# Designing a nanobody against a Cellvibrio metal-binding protein

The target is a periplasmic metal-binding protein-related protein from Cellvibrio.

Target sequence: MTTLLVKNMTCGSCARHITQAVKALDPDAQLTIDIPARKVSIDSTQPVGDLVKAIEAVDYEVAVASE

Starting nanobody, numbered sequentially along the chain: EVQLVESGGGLVQAGDSLRLSCTASGRTSGILLHAWFRQAPGKEREFVSVISEVVRFIDYADSVRGRFSISADSAKNTVYLQMNSLKPEDTAVYYCAVSLRFRKSGLYQPDFYAHWGQGTQVTVSS

The two are predicted to dock like this:
Amino acid sequence: MTTLLVKNMTCGSCARHITQAVKALDPDAQLTIDIPARKVSIDSTQPVGDLVKAIEAVDYEVAVASE
Amino acid sequence: EVQLVESGGGLVQAGDSLRLSCTASGRTSGILLHAWFRQAPGKEREFVSVISEVVRFIDYADSVRGRFSISADSAKNTVYLQMNSLKPEDTAVYYCAVSLRFRKSGLYQPDFYAHWGQGTQVTVSS
Repeated sequence: MTTLLVKNMTCGSCARHITQAVKALDPDAQLTIDIPARKVSIDSTQPVGDLVKAIEAVDYEVAVASE
Repeated sequence: EVQLVESGGGLVQAGDSLRLSCTASGRTSGILLHAWFRQAPGKEREFVSVISEVVRFIDYADSVRGRFSISADSAKNTVYLQMNSLKPEDTAVYYCAVSLRFRKSGLYQPDFYAHWGQGTQVTVSS
């Protein structure tokens, strides 16, 4: 389970683009998106770096949620 | 918080090499980018190089491409800048910086970086 912060994810359209990008990398990924919190939780076997790169590639700023 | 400590600066002659080190300590989880910037007397702080092992991304300013090489030793929380074929124009204070964020359109600007080291002086005499 990887939790990412995506500061410029402001609407449902943003959430759909992010979902599409992650699913292109891992079709079996399960995503939970909390737009107000700017959080994307991803259950995937892909390394966190590949998930970050995939989301940034569709023009989103990404951080890994940490303490 | 993250603490960054640079080392390896000094006085050298044109054509010489130096290797700078930047060691991170404290709360280092979540760091996505390690970068080097430099500031020459009377000039603004400018981008030199960046590395992300997490994202597998490296880039260099055009003025140093082919002469400088950035690398990381994640076991030691240390990033290195190997500077070859140094020129007087490379004289500056070199700063390391880290960011918890990744976005290619922003990572070349100093304000993208949250934590900075104290700087290490590099002086290249002609």

All structures and binding outcomes here are computed predictions, not measurements.

## CDR3 and the target's strand

Assuming a nanobody with Arg101→His/Ser105→Arg were built, would it bind better than the starting design?

Prediction: most likely, yes. In the binder's CDR3, His101 replaces a salt bridge to target Glu61 with a hydrogen bond and also reaches target Ala63. Ser105 had no steady partner, whereas Arg105 pairs with the target's acidic Asp59. Binder Arg103 and Phe112 also settle against Asp59 and Glu61, respectively. Either mutation could supply the gain, and together they give us the working design.

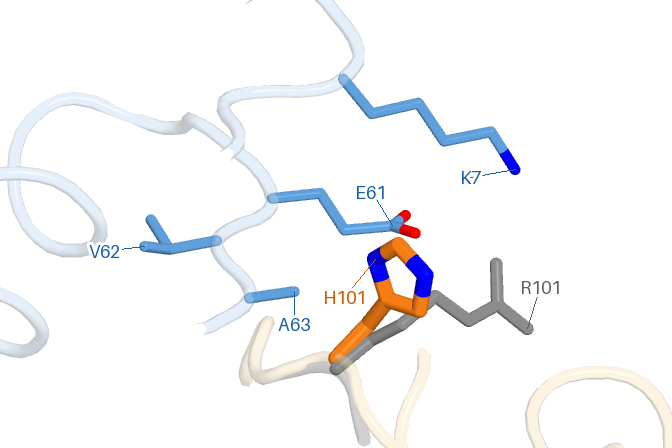
Arg101→His near target Lys7, Glu61, Val62 and Ala63, with the old side chain gray, the new one orange and target residues blue. Here and below, any dashes link polar atoms that lie close in one sampled model; the discussion ignores those that don't recur across predictions.

Is His101→Trp bad news for binding?

Prediction: no, binding rises. The hydrogen bond to target Glu61 goes, but the larger ring lies across target Leu5, Lys7, Glu61, Val62 and Ala63. Covering this surface, including the nonpolar stems of its charged residues, seems worth more than the polar contact. Trp101 joins the working design.

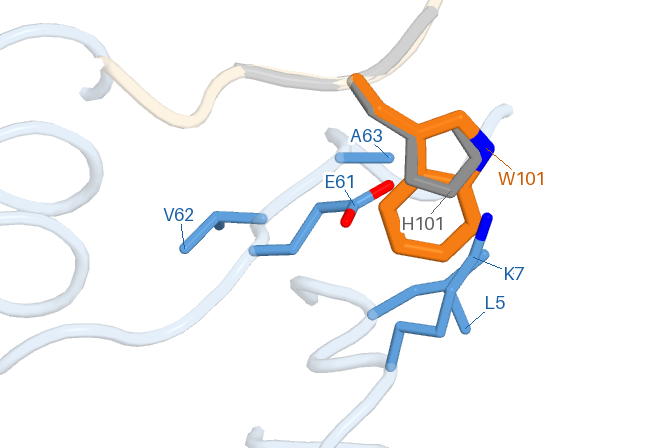
His101→Trp beside target Leu5, Lys7, Glu61, Val62 and Ala63.

## CDR2 and the target's helix

Does Val55→Ala cost us anything?

Prediction: yes, a great deal of binding is lost. The binder's Val55 rests against Gly49, Val52 and Lys53 on the target's helix. Alanine keeps the backbone hydrogen bond and side-chain contact with Lys53 but loses the others, probably leaving a hydrophobic patch poorly covered. A new contact between binder Leu32 and target Val64 does not compensate, so we keep valine.

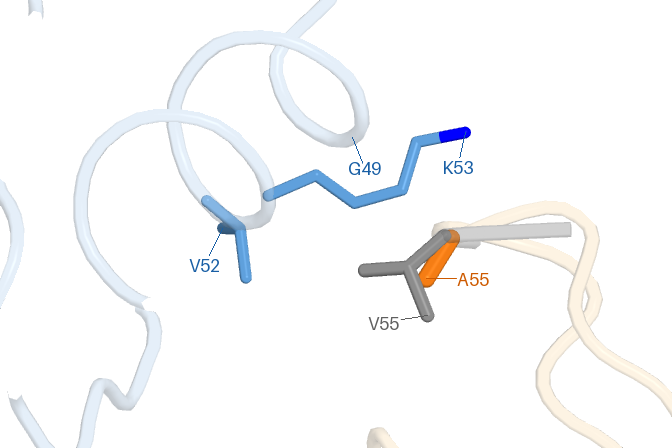
Val55→Ala facing target Gly49, Val52 and Lys53.

Would you expect Arg56→Val/Arg105→Met to destabilise the complex?

Prediction: yes, it likely does. Binder Arg56 forms a salt bridge with target Asp50, despite lying near the like-charged Lys53, and Arg105 forms one with target Asp59. Their uncharged replacements only graze target Lys53 and Glu56, respectively. We cannot divide the blame between them, and both arginines stay.

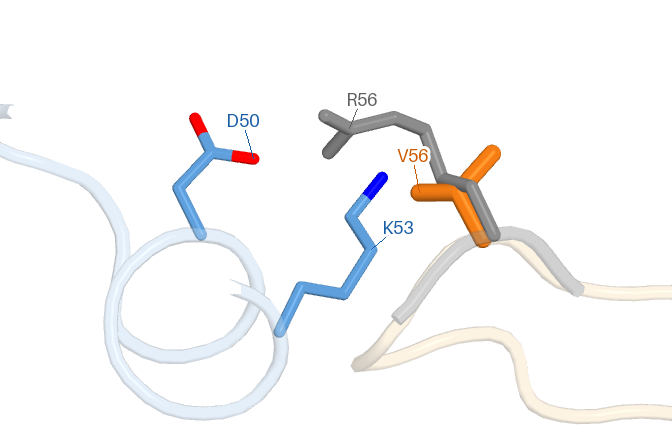
Arg56→Val near target Asp50 and Lys53.

## CDR3 between helix and strand

If we built Arg103→Val/Lys104→Arg, would it beat the working design?

Prediction: probably not; it falls far short. Binder Arg103 holds target Asp59 through a salt bridge and a hydrogen bond to its backbone, while leaning on Glu61. Valine retains only the Glu61 contact. Arg104 keeps lysine's backbone hydrogen bond to target Glu56 and adds a salt bridge there. Losing the grip on Asp59 plausibly outweighs that addition, though neither mutation is tested alone. We take neither.

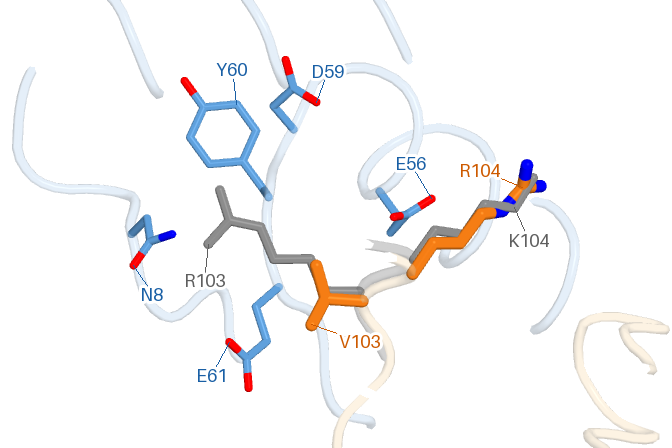
Arg103→Val/Lys104→Arg among target Asn8, Glu56, Asp59, Tyr60 and Glu61.

Does Phe102→Gln/Phe112→Ser spell trouble for binding?

Prediction: yes, binding suffers badly. Binder Phe102 sits against target Val52 and Glu56 while its backbone hydrogen-bonds to that of Val62, and Phe112 rests on target Glu61. With both rings replaced by polar groups, the model cannot place the nanobody reliably. Lost nonpolar contact is a reasonable guess, and both phenylalanines remain.

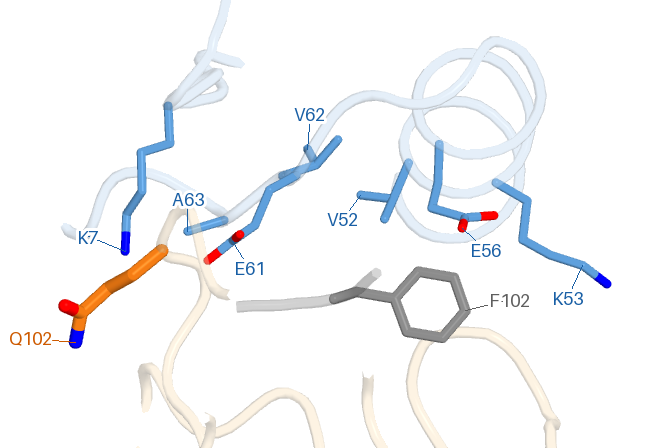
Phe102→Gln laid onto the earlier design's pose, near target Val52, Glu56, Glu61 and Val62.

## The charged contacts of CDR2 and CDR3

Is there a price to pay for Val54→Ile/Arg56→Lys?

Prediction: no, binding holds about level. At binder position 54, either side chain merely brushes target Val48 and Gly49. Lys56 loses the salt bridge to target Asp50 and only skims Lys53. That bridge therefore looks dispensable, at least with a long, positive side chain still present. The working design is unchanged.

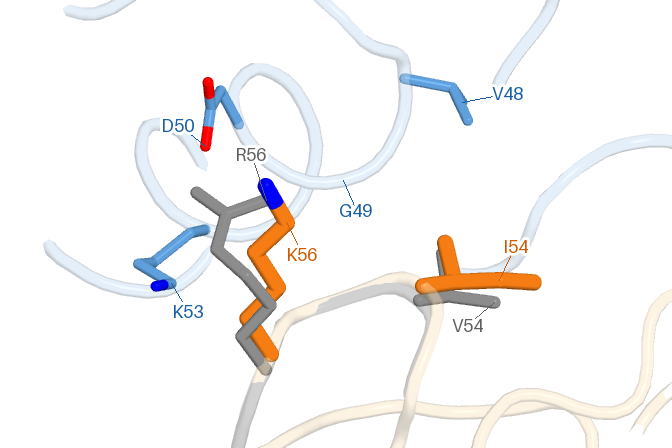
Val54→Ile/Arg56→Lys beside target Val48, Gly49, Asp50 and Lys53.

Should we expect a less stable complex from Val54→Ile/Arg105→Ser?

Prediction: yes, stability likely drops. Ile54 again hardly meets the target, while Ser105 gives up the salt bridge to target Asp59 for a faint contact with Glu56. Since Ile54 also appears in the preceding, neutral design, suspicion falls mainly on losing Arg105. We discard the pair.

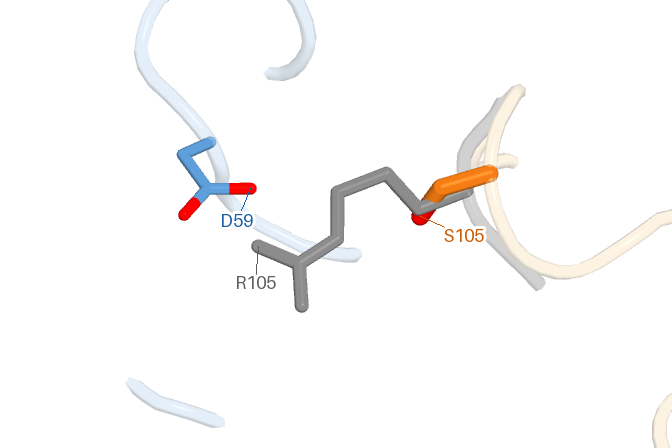
Arg105→Ser near target Asp59.

## The nonpolar contacts

Suppose we made Phe102→Val/Phe112→Arg: would it outdo the working design?

Prediction: probably not; it trails by a wide margin. Valine is hydrophobic but much smaller than the ring that meets target Val52 and Glu56. Arg112 could in principle pair with target Glu61, yet no dependable binding pose emerges. At least one of these rings seems important, and we keep both.

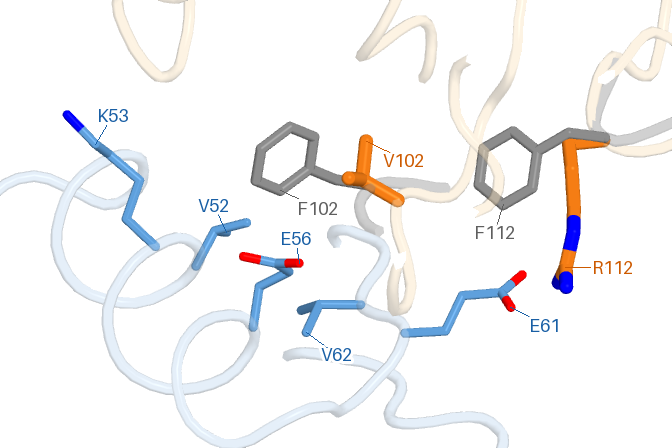
Phe102→Val/Phe112→Arg laid onto the earlier design's pose, with target Val52, Glu56, Glu61 and Val62.

Is Val55→Glu/Phe112→Tyr bad news?

Prediction: yes, binding suffers severely, and the nanobody's placement becomes uncertain. Tyrosine preserves the ring that meets target Glu61, whereas glutamate brings a charge to the snug site by target Gly49, Val52 and Lys53. Given the alanine result, position 55 is the likelier culprit, although Tyr112 is not cleared. Neither is kept.

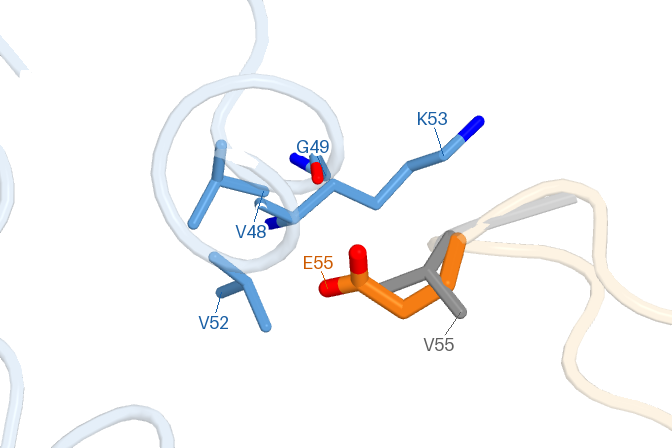
Val55→Glu laid onto the earlier design's pose, facing target Val48, Gly49, Val52 and Lys53.

Do we give up any binding with Phe102→Tyr?

Prediction: no, it stays about the same. Tyrosine preserves the contacts with target Val52 and Glu56 and the backbone bond to Val62, though binder Lys104 no longer nestles against Glu56. The hydroxyl appears tolerated but finds no new partner, so the working design stands.

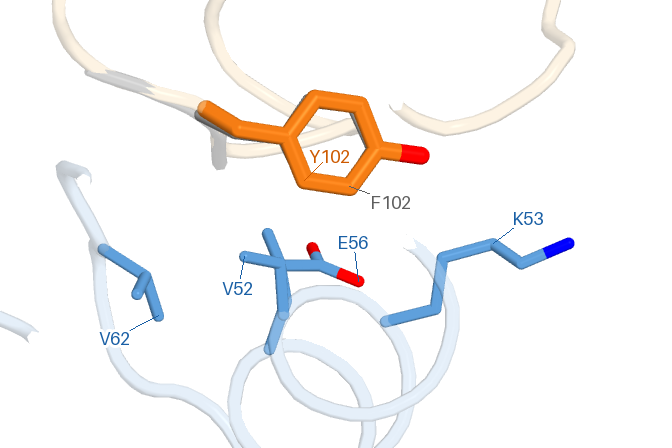
Phe102→Tyr among target Val52, Lys53, Glu56 and Val62.

## The contacts with Asp50 and Asp59

Would you expect Arg56→Gly to loosen the complex?

Prediction: yes, it is likely destabilised. Glycine loses the salt bridge to target Asp50 and scarcely reaches Lys53, though binder Leu32 gains contact with target Val64. Remember that the lysine design also lost this bridge without apparent harm. Positive charge, side-chain length or glycine's extra flexibility may explain the difference; the contacts alone do not. Arg56 stays.

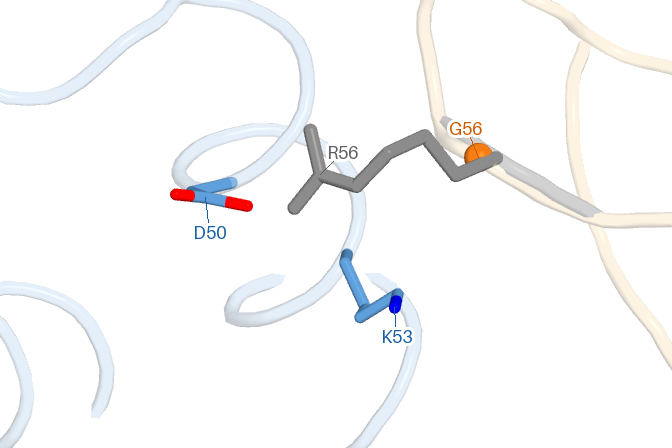
Arg56→Gly near target Asp50 and Lys53.

Would a nanobody carrying Leu100→Met/Arg103→Thr bind better than the working design?

Prediction: probably not; it falls short. Like leucine, binder Met100 only brushes target Val62, Ala63 and Val64. Thr103 keeps the contact with target Glu61 and hydrogen-bonds to Glu56, and Leu32 again meets target Val64, but the hold of position 103 on Asp59 is gone. That echoes the Val103 design and is the probable cause. We leave both mutations behind.

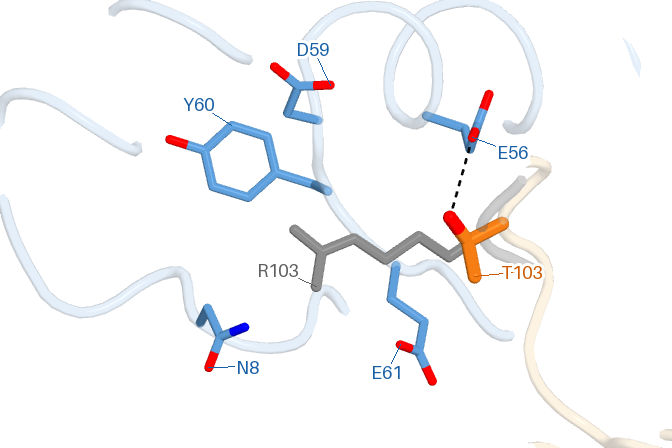
Arg103→Thr among target Asn8, Glu56, Asp59, Tyr60 and Glu61.

## Around the target's Val64 and Val52

Does Gly30→His/Leu100→Tyr hurt binding?

Prediction: no, binding improves. Gly30, in the binder's CDR1, has no lasting contact, but histidine reaches target Val64. Tyr100 stays at the fringe of target Val62, Ala63 and Val64. The added CDR1 contact is an appealing explanation, though tyrosine might help by shaping CDR3. Both enter the working design.

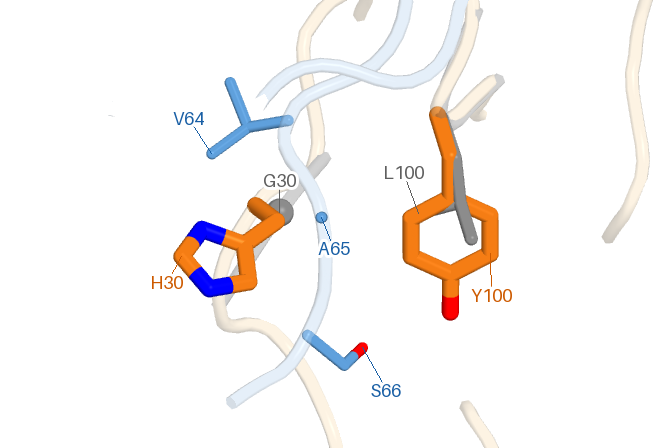
Gly30→His/Leu100→Tyr beside target Val64, Ala65 and Ser66.

Does Leu32→Ile/Phe102→Trp cost us anything?

Prediction: yes, binding is lost. Binder Ile32 still grazes the target's strand but no longer Val52. Trp102 keeps phenylalanine's contacts, and binder Val55 gains one with target Gly49. However, binder Arg103 loses its close fit against target Asp59 and its bond to that backbone, while Lys104 eases off target Glu56. The bulkier ring may displace its neighbours, although Ile32 could contribute. We adopt neither.

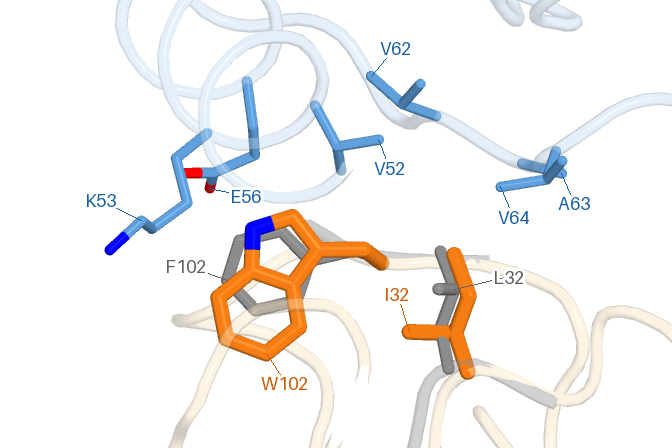
Leu32→Ile/Phe102→Trp near target Val52, Glu56, Val62, Ala63 and Val64.

Would you expect Val54→Arg/Phe102→Tyr to destabilise the complex?

Prediction: no, it is likely stabilised. Where valine only brushed the target's helix, binder Arg54 forms a salt bridge with target Glu67. Tyr102 preserves the ring's contacts. In CDR1, His30 gains a hydrogen bond to the backbone of target Val64, and Leu32 closes against that residue. Tyr102 alone was neutral in an earlier working design, which points to Arg54 as the likelier source of the gain. We keep both.

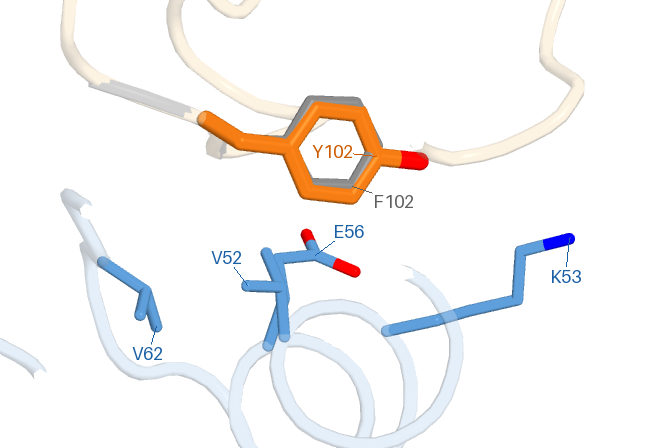
Phe102→Tyr beside target Val52, Lys53, Glu56 and Val62.

## What the target wants

The best design carries Gly30→His/Val54→Arg/Leu100→Tyr/Arg101→Trp/Phe102→Tyr/Ser105→Arg. It is predicted to bind far better than the starting nanobody, through a confidently modelled interface.

Final sequence: EVQLVESGGGLVQAGDSLRLSCTASGRTSHILLHAWFRQAPGKEREFVSVISERVRFIDYADSVRGRFSISADSAKNTVYLQMNSLKPEDTAVYYCAVSYWYRKRGLYQPDFYAHWGQGTQVTVSS

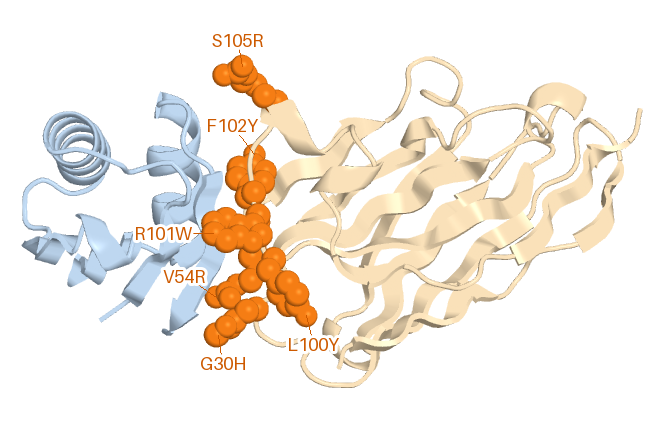
The whole final complex, with the target pale blue, the binder pale orange and side chains that differ from the start as orange spheres.

The predictions favor a nonpolar core in the binder: tryptophan at 101 across the target's strands, valine at 55 against its helix, and phenylalanine or tyrosine at 102 against target Val52 and Glu56. The clearest evidence is for 101 and 55, where single mutations change the outcome. Phe112, by target Glu61, is prudent to retain but is never varied alone.

Around that core, they favor positive side chains facing the target's acids: arginine at 103 and 105 for Asp59, arginine at 54 for Glu67, and arginine or lysine at 56 near Asp50. Binder Lys104 meets target Glu56, while His30, introduced with Tyr100, joins Leu32 in extending the interface to target Val64.

The modelled results argue against shrinking position 55, putting glycine at 56, or removing the arginines that hold target Asp59. On evidence from paired mutations, they also discourage an acid at 55, tryptophan at 102, and removing the rings at 102 and 112 together.